The target was NrdH-redoxin from Sporosarcina, with this sequence: MHVMFYTKPGCLLCEETELMMQLLQEDYSLTWTNVNIEEDDTIHEKFMFNIPVIEKDGEVLLSGNFSVDDLVSVLKSNV

The starting binder was an antibody Fv, made of heavy and light variable domains: VH: EVQLVQSGPEVKKPGASIKVSCRASGYTFTSYVITWVRQAPGQGLEWMGWIRPKSGSTNSAQKFQGRVTMTTDTSTSTAYMEVRSLRSDDTAVYYCARLTDSYSYYDPIDYWGQGTLVTVSS VL: DIVMTQSPLSLPVTLGQPASISCRSSRGSWARVGKLIVNWFQQRPGQSPRRLIHNVSYRDSGVPDRFSGSGSRTDFTLKISRVEAEDVGVYYCMQISELPLTFGQGTKVEIK

A model of the two together, with the target as the first chain:
Amino acid sequence: MHVMFYTKPGCLLCEETELMMQLLQEDYSLTWTNVNIEEDDTIHEKFMFNIPVIEKDGEVLLSGNFSVDDLVSVLKSNV
Amino acid sequence: EVQLVQSGPEVKKPGASIKVSCRASGYTFTSYVITWVRQAPGQGLEWMGWIRPKSGSTNSAQKFQGRVTMTTDTSTSTAYMEVRSLRSDDTAVYYCARLTDSYSYYDPIDYWGQGTLVTVSS
Amino acid sequence: DIVMTQSPLSLPVTLGQPASISCRSSRGSWARVGKLIVNWFQQRPGQSPRRLIHNVSYRDSGVPDRFSGSGSRTDFTLKISRVEAEDVGVYYCMQISELPLTFGQGTKVEIK
Repeated sequence: MHVMFYTKPGCLLCEETELMMQLLQEDYSLTWTNVNIEEDDTIHEKFMFNIPVIEKDGEVLLSGNFSVDDLVSVLKSNV
Repeated sequence: EVQLVQSGPEVKKPGASIKVSCRASGYTFTSYVITWVRQAPGQGLEWMGWIRPKSGSTNSAQKFQGRVTMTTDTSTSTAYMEVRSLRSDDTAVYYCARLTDSYSYYDPIDYWGQGTLVTVSS
Repeated sequence: DIVMTQSPLSLPVTLGQPASISCRSSRGSWARVGKLIVNWFQQRPGQSPRRLIHNVSYRDSGVPDRFSGSGSRTDFTLKISRVEAEDVGVYYCMQISELPLTFGQGTKVEIK
């Protein structure tokens, strides 16, 4: 399962989310592309108050403040 | 110390324009959006829009599009908001604010200008 | 647009009494899972607004611990555990997840 992971430098919740994803990586065969929202003005306007954002196939699965249980529930639904 | 200092109160006639200034100090001006909010007398807060000083890009609420222009001067760390074709229902206190997201900082704090009263009367 | 609806609009309280303000959004986050990002502001008489709570439940620096926030997908609450005289003012919720950014109507807190 491959997702887009929208973040920016200095985002504490993004760092926590990446640690969660790393812990779940083997169990769910999870891979991701890191996207720094500050590098594209359109992406920055869309997500600047919502990061961390996890997106798969154009659908935002998770946004903002969520738990590891929320992340697991999304991974189970799409594996 | 972060400060946002706005221009003083003004009285305008209908059909005139007003340009409110917001001078920022104590932080890197280009690193944060400036948000504009207004409050009519005895009423609630209304989001008008925001400007990204680094790029000059703006977003505004649909009711203000065509009448509101937001700009910045990065050399003076000043944001401007202009309302054209003023009507009596544009009478309000106009605020600028730096509203930081909670994800980027260990101790996020918002900062507001003192407000600028604009009175539109015949 | 996401409409934020506050309840009550007027809240007379006795000093030392708890206060609770509700804010309900017209819909949830655009994400499949997660909450809207909701902030709470206080506006004392004659002053600029001040943020109290960011991202549903996180208290801003210098905000007394008698203020707390909580929420679900569409239902958000600001609580004051014991109201003090300095807490008089109007309280606003605001969602910042989607443009246009939107405020609730405000809740006026008064000492009765």

The site spanned helices, loops and a strand of the target. The antibody's heavy CDR-H1 and CDR-H2 met a helical patch bearing target D41, H44, E45 and M48, while CDR-H3 reached target F49 and the region around C11. The light CDR-L1 ran alongside target V60 and L61, pairing with them backbone to backbone. Residues are numbered sequentially along each chain, not by an antibody convention. All structures and outcomes described here were computed from predicted models of the interface, not measured.

The first step, heavy L99R, ranked far worse than the starting design. The leucine, at the base of CDR-H3, had only grazed target F49, and the arginine variant could not be placed with confidence. A long, charged side chain may have been hard to accommodate beside that aromatic ring, though no reliable contacts were available to show it.

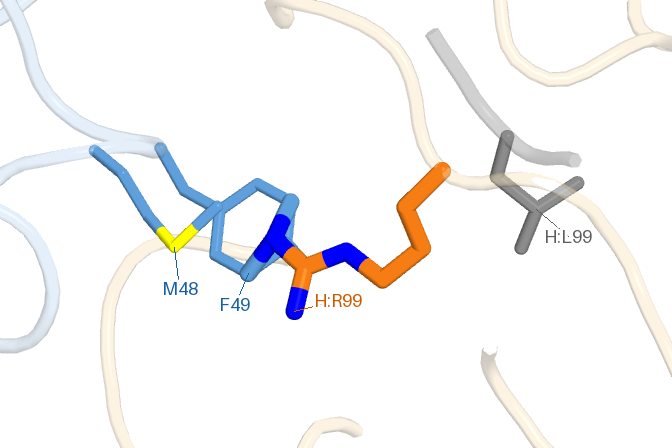
Heavy L99R is shown near target M48 and F49, with the old side chain in gray, the new one in orange and the target residues in blue. Each close-up shows one of several predicted models, with close polar atoms joined by dashes; some don't hold up in repeat predictions, and the text doesn't count them.

Light V33Y brought a predicted loss. This CDR-L1 valine had hydrogen-bonded through its backbone to that of target L61 and nestled against target L62, D70 and V74. The tyrosine variant's pose was uncertain, but a plausible reading was that the large ring did not fit a space suited to valine.

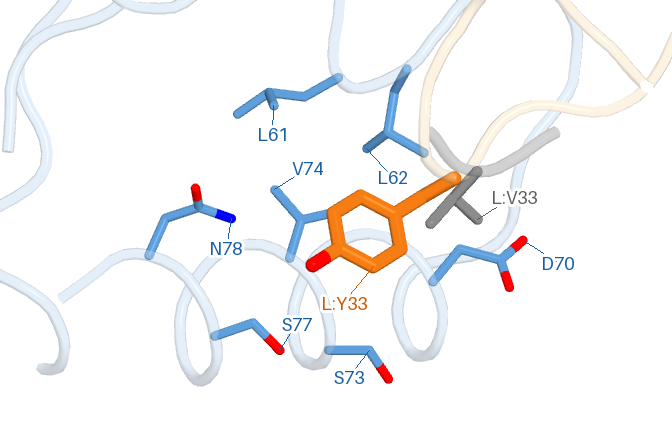
Light V33Y is shown with target L61, L62, D70 and V74.

Heavy D101I, in CDR-H3, ranked worse. The aspartate had rested against target F49, a neighbor that might seem to invite a hydrophobic partner, yet isoleucine left the model without a dependable pose. The aspartate's charge or shape may have mattered in ways this contact did not reveal.

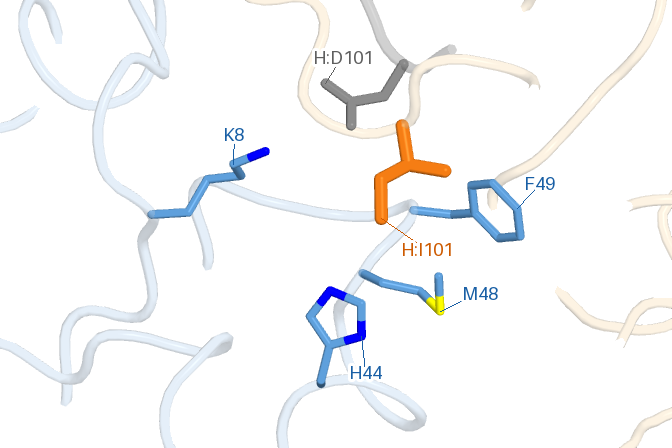
Heavy D101I appears among target K8, H44, M48 and F49.

With heavy Y103F, the ranking stayed about level. The CDR-H3 tyrosine had lain against target C11 and I51, whereas phenylalanine met target L13, and light I37 picked up a contact with target N50. The hydroxyl appeared dispensable, and the starting design remained the running best.

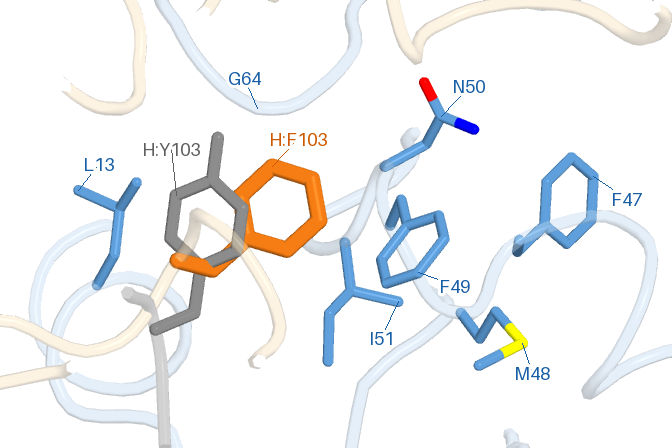
Heavy Y103F is drawn with target L13, F49, N50 and I51.

Light V33P ranked worse, and its placement on the target was unresolved. Proline lacks the amide hydrogen that a backbone needs to donate a hydrogen bond, so it probably interfered with the pairing that valine had made with target L61. Together with the tyrosine result, this suggested a need for both a compact side chain and an ordinary backbone.

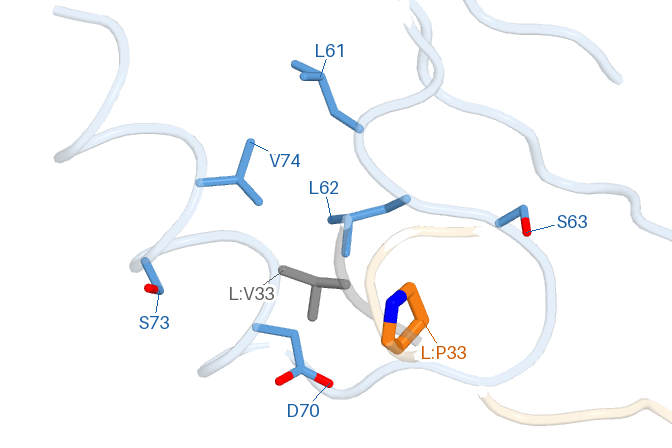
Light V33P is shown beside target L61, L62, S63 and D70.

Heavy V33Y produced a predicted gain and was carried forward. In CDR-H1, valine had touched only target M48. Tyrosine kept that contact, lay against target H44, and hydrogen-bonded to H44 and to the backbone of target E45. Nearby, heavy R52 gained a hydrogen bond to the backbone of target E38, and heavy S55 and S57 engaged target D41, although heavy Y106 lost its contact with target L12. A ring tipped with a hydroxyl seemed well matched to a helix offering nonpolar surface and polar partners side by side.

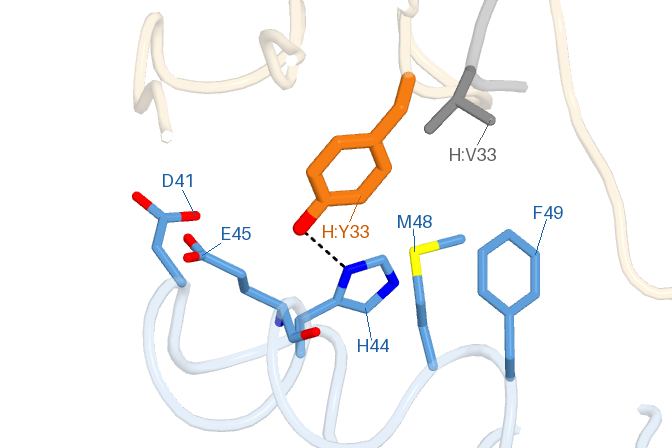
Heavy V33Y is shown with target D41, H44, E45 and M48.

Light Y58F made little difference against the new running best. Removing the hydroxyl in CDR-L2 erased a hydrogen bond to target N65 and left only a glancing contact. That bond was apparently worth little, as is common when water can stand in for a partner.

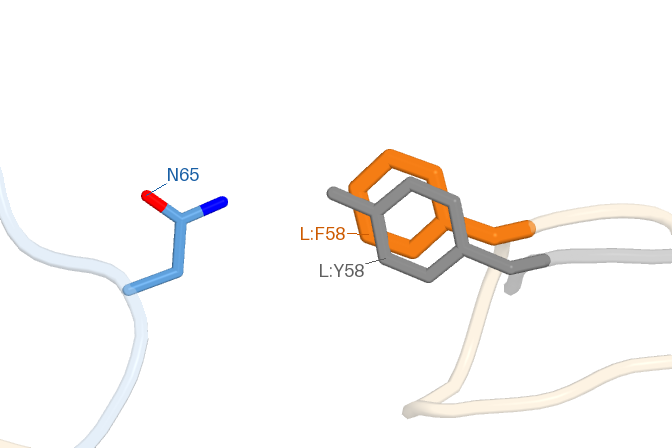
Light Y58F appears next to target N65.

Heavy Y103N ranked about the same and was not kept. In the running best, the tyrosine leaned on target L13, while the smaller asparagine merely brushed target C11, L12 and L13. With phenylalanine and asparagine both tolerated, this side chain seemed to carry little of the interface.

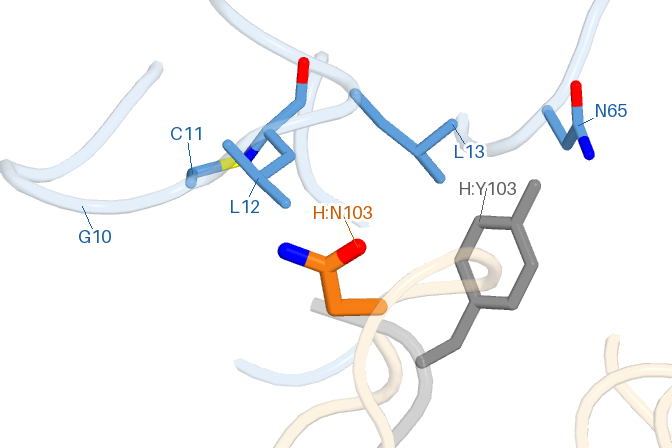
Heavy Y103N is drawn near target C11, L12 and L13.

A predicted loss followed heavy R52K. The CDR-H2 arginine had formed a salt bridge with target D41, rested on target H44 and hydrogen-bonded to the backbone of target E38. Lysine preserved the salt bridge and bonded to H44, but not to E38. Heavy Y33 also lost its bond to the target E45 backbone, and heavy S57 its contact with D41, while heavy Y103 gained a bond to the target F49 backbone. Positive charge alone seemed insufficient; arginine's broad, flat guanidinium group probably helped organize the surrounding network.

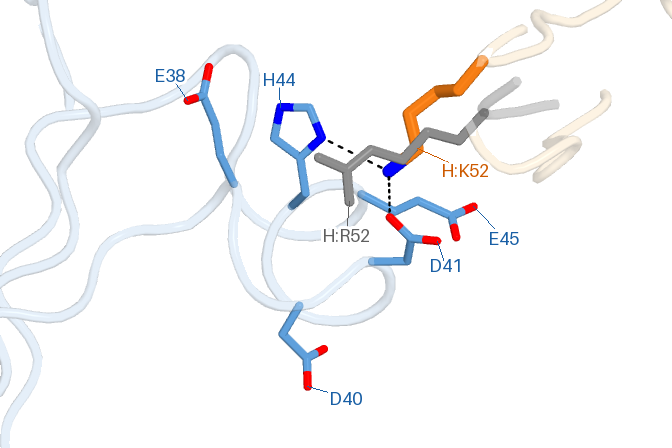
Heavy R52K is shown with target E38, D41, H44 and E45.

Heavy Y105L left the ranking essentially unchanged. Leucine retained the CDR-H3 tyrosine's contact with target G10 and added target L12, and heavy W50 gained a hydrogen bond to target E45. The extra contacts brought no clear advantage, so tyrosine stayed.

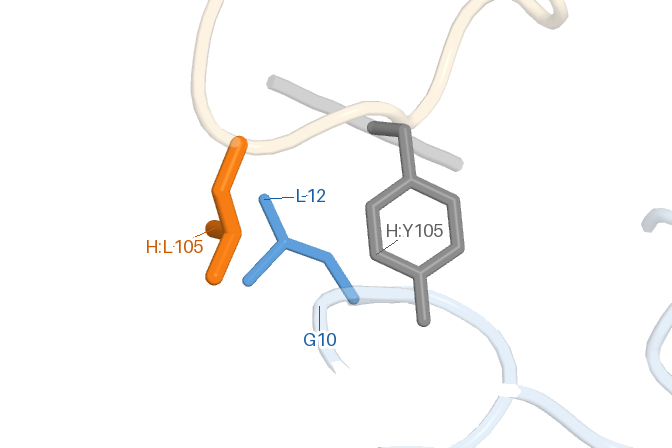
Heavy Y105L is shown near target G10 and L12, with the old binder superimposed on the new pose.

Heavy S57Y ranked better and joined heavy V33Y in the running best. The CDR-H2 serine had reached only target D41, whereas tyrosine lay across D41 and E45, a helical turn apart, and hydrogen-bonded to E45. Heavy W50 also bonded to target E45 and heavy R52 settled against target E38, while the bond from light Y58 to target N65 disappeared. Since the W50 bond had arisen in the previous step without benefit, the tyrosine's own reach along the helix was the likelier explanation.

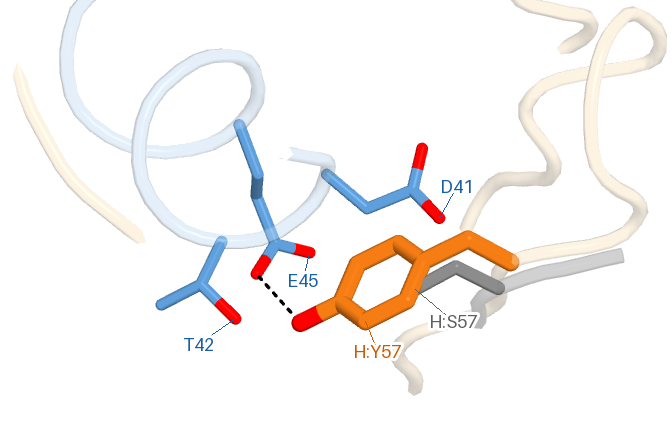
Heavy S57Y appears with target D41, T42 and E45.

Light G34Y caused a large predicted loss. Glycine had scarcely met target S63, and tyrosine made fuller contact with both S63 and target N50, including a hydrogen bond to N50. However, light R32 and V33 lost their backbone bonds to target V60 and L61, respectively, and R32 no longer rested on L61. The added bulk, or the loss of glycine's conformational freedom, probably pulled CDR-L1 out of its pairing with the strand, at a cost the new contacts could not repay.

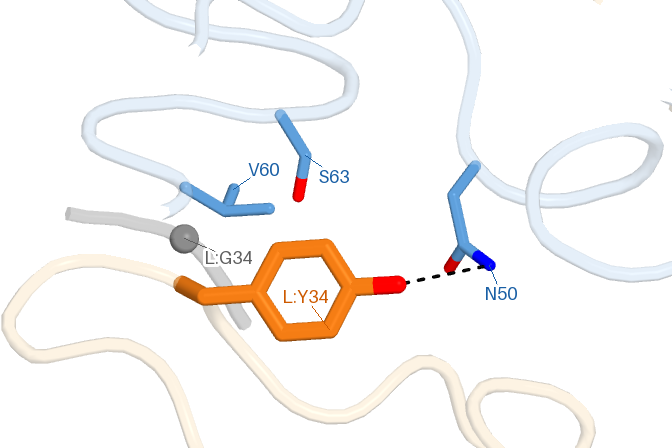
Light G34Y is drawn with target N50, V60 and S63.

Light W30F gave a predicted gain and was retained alongside the two heavy replacements. The CDR-L1 tryptophan had contacted target K46, F47 and V60. Phenylalanine kept F47 and V60 and exchanged K46 for target N50, while heavy R52 gave up its packing against target E38. The smaller ring may have sat more comfortably between helix and strand, although the contacts alone did not settle why it was preferred.

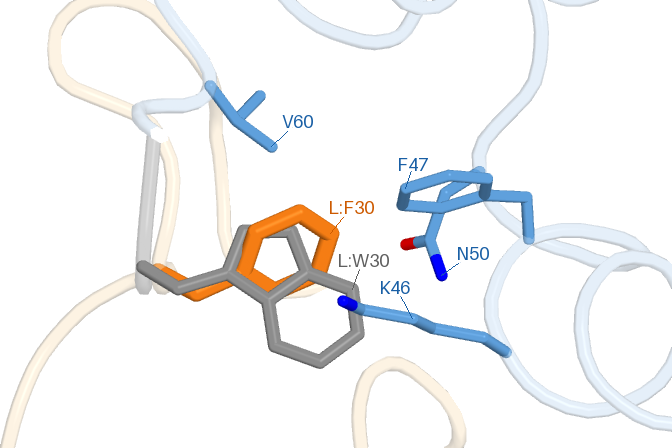
Light W30F is shown among target K46, F47, N50 and V60.

Light L99M ranked about level with the running best and was set aside. Leucine and methionine both lay against target E45 from CDR-L3, and heavy Y106 lost its contact with target G10. Either of these similarly sized nonpolar side chains seemed to serve.

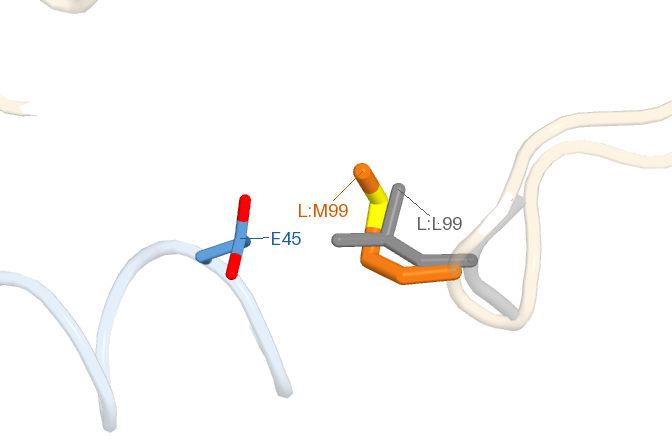
Light L99M appears beside target E45.

Heavy S104T brought neither a clear gain nor a clear loss. The CDR-H3 serine had skimmed target K8 and G10, and threonine skimmed only K8, consistent with a peripheral position. A hydrogen bond from light R32 to target N78 vanished without evident cost, and serine was kept.

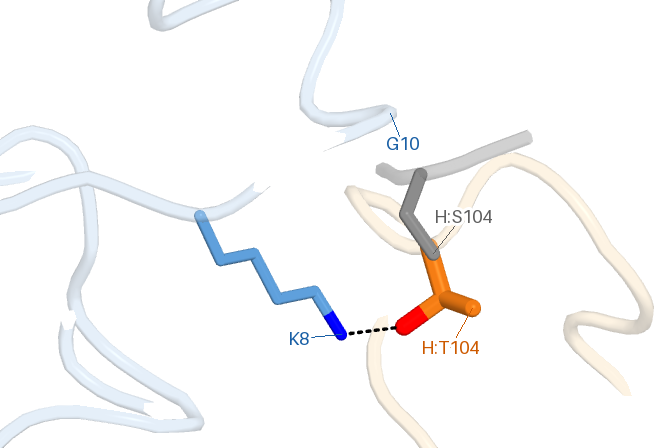
Heavy S104T is drawn near target K8 and G10.

Heavy L99G ranked worse. Leucine's faint contact with target F49 disappeared, and heavy Y106 and P108 met F49 in place of heavy D101. Heavy Y106 also left target G10, and heavy R52 lost its bond to the target E38 backbone. Because both arginine and glycine fared poorly here, leucine probably acted as a nonpolar support for CDR-H3, with an importance that its slight target contact concealed.

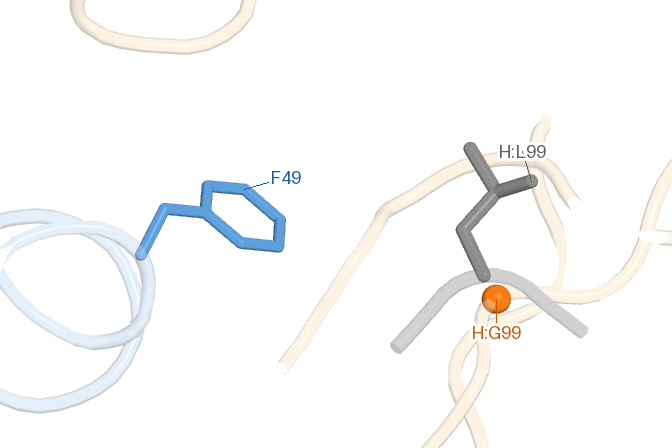
Heavy L99G is shown with target F49.

After heavy Y106F, the ranking was much the same, and the running best stood. Tyrosine had touched target G10, whereas phenylalanine found no consistent partner on the target, which suggested that this CDR-H3 contact contributed little.

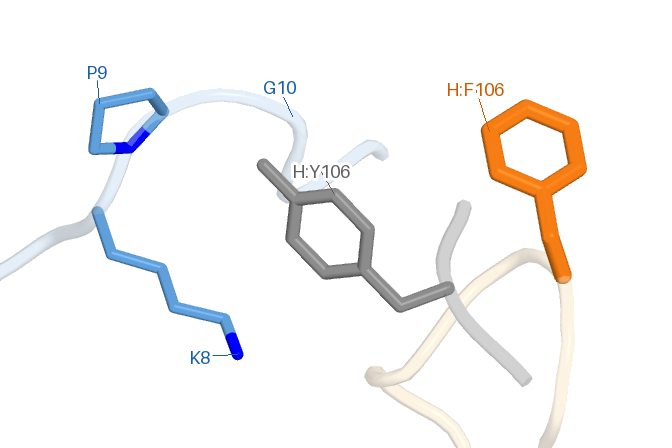
Heavy Y106F appears near target K8, P9 and G10.

The best design overall was heavy V33Y + heavy S57Y + light W30F. It ranked far better than the start, and its interface was predicted with confidence. Its sequence was: VH: EVQLVQSGPEVKKPGASIKVSCRASGYTFTSYYITWVRQAPGQGLEWMGWIRPKSGYTNSAQKFQGRVTMTTDTSTSTAYMEVRSLRSDDTAVYYCARLTDSYSYYDPIDYWGQGTLVTVSS VL: DIVMTQSPLSLPVTLGQPASISCRSSRGSFARVGKLIVNWFQQRPGQSPRRLIHNVSYRDSGVPDRFSGSGSRTDFTLKISRVEAEDVGVYYCMQISELPLTFGQGTKVEIK

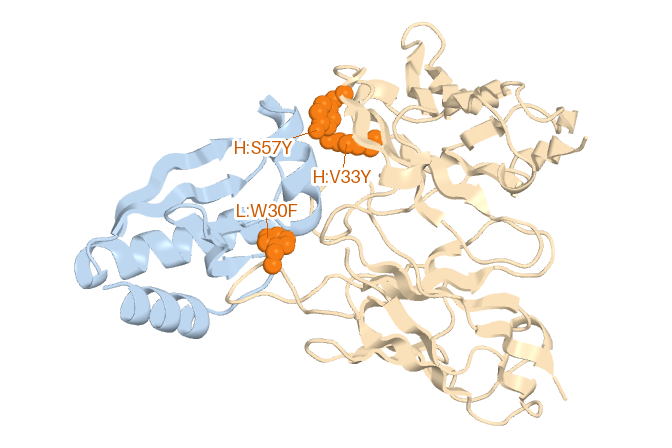
The whole final complex is shown with the target in pale blue, the binder in pale orange and the side chains that differ from the start as orange spheres.

The predictions favored a binder that covered the target helix from D41 to M48 with aromatic side chains able to form hydrogen bonds. Tyrosines at heavy 33 and 57 supplied these, alongside heavy W50. Arginine was preferred to lysine at heavy 52, and heavy S55 and N59 added polar contacts to target D41 and E45. At the target strand, the predictions favored intact backbone pairing through light R32 and V33, with compact valine at light 33, glycine at light 34 and phenylalanine rather than tryptophan at light 30. Near target F49, they favored keeping leucine at heavy 99 and aspartate at heavy 101, which formed a salt bridge with target K8 in the final model.

The choices to avoid, by the same predictions, were tyrosine or proline at light 33, a bulky ring at light 34, arginine or glycine at heavy 99, and isoleucine at heavy 101. Heavy 103 through 106, light 58 and light 99 tolerated the replacements tried but offered no predicted gain.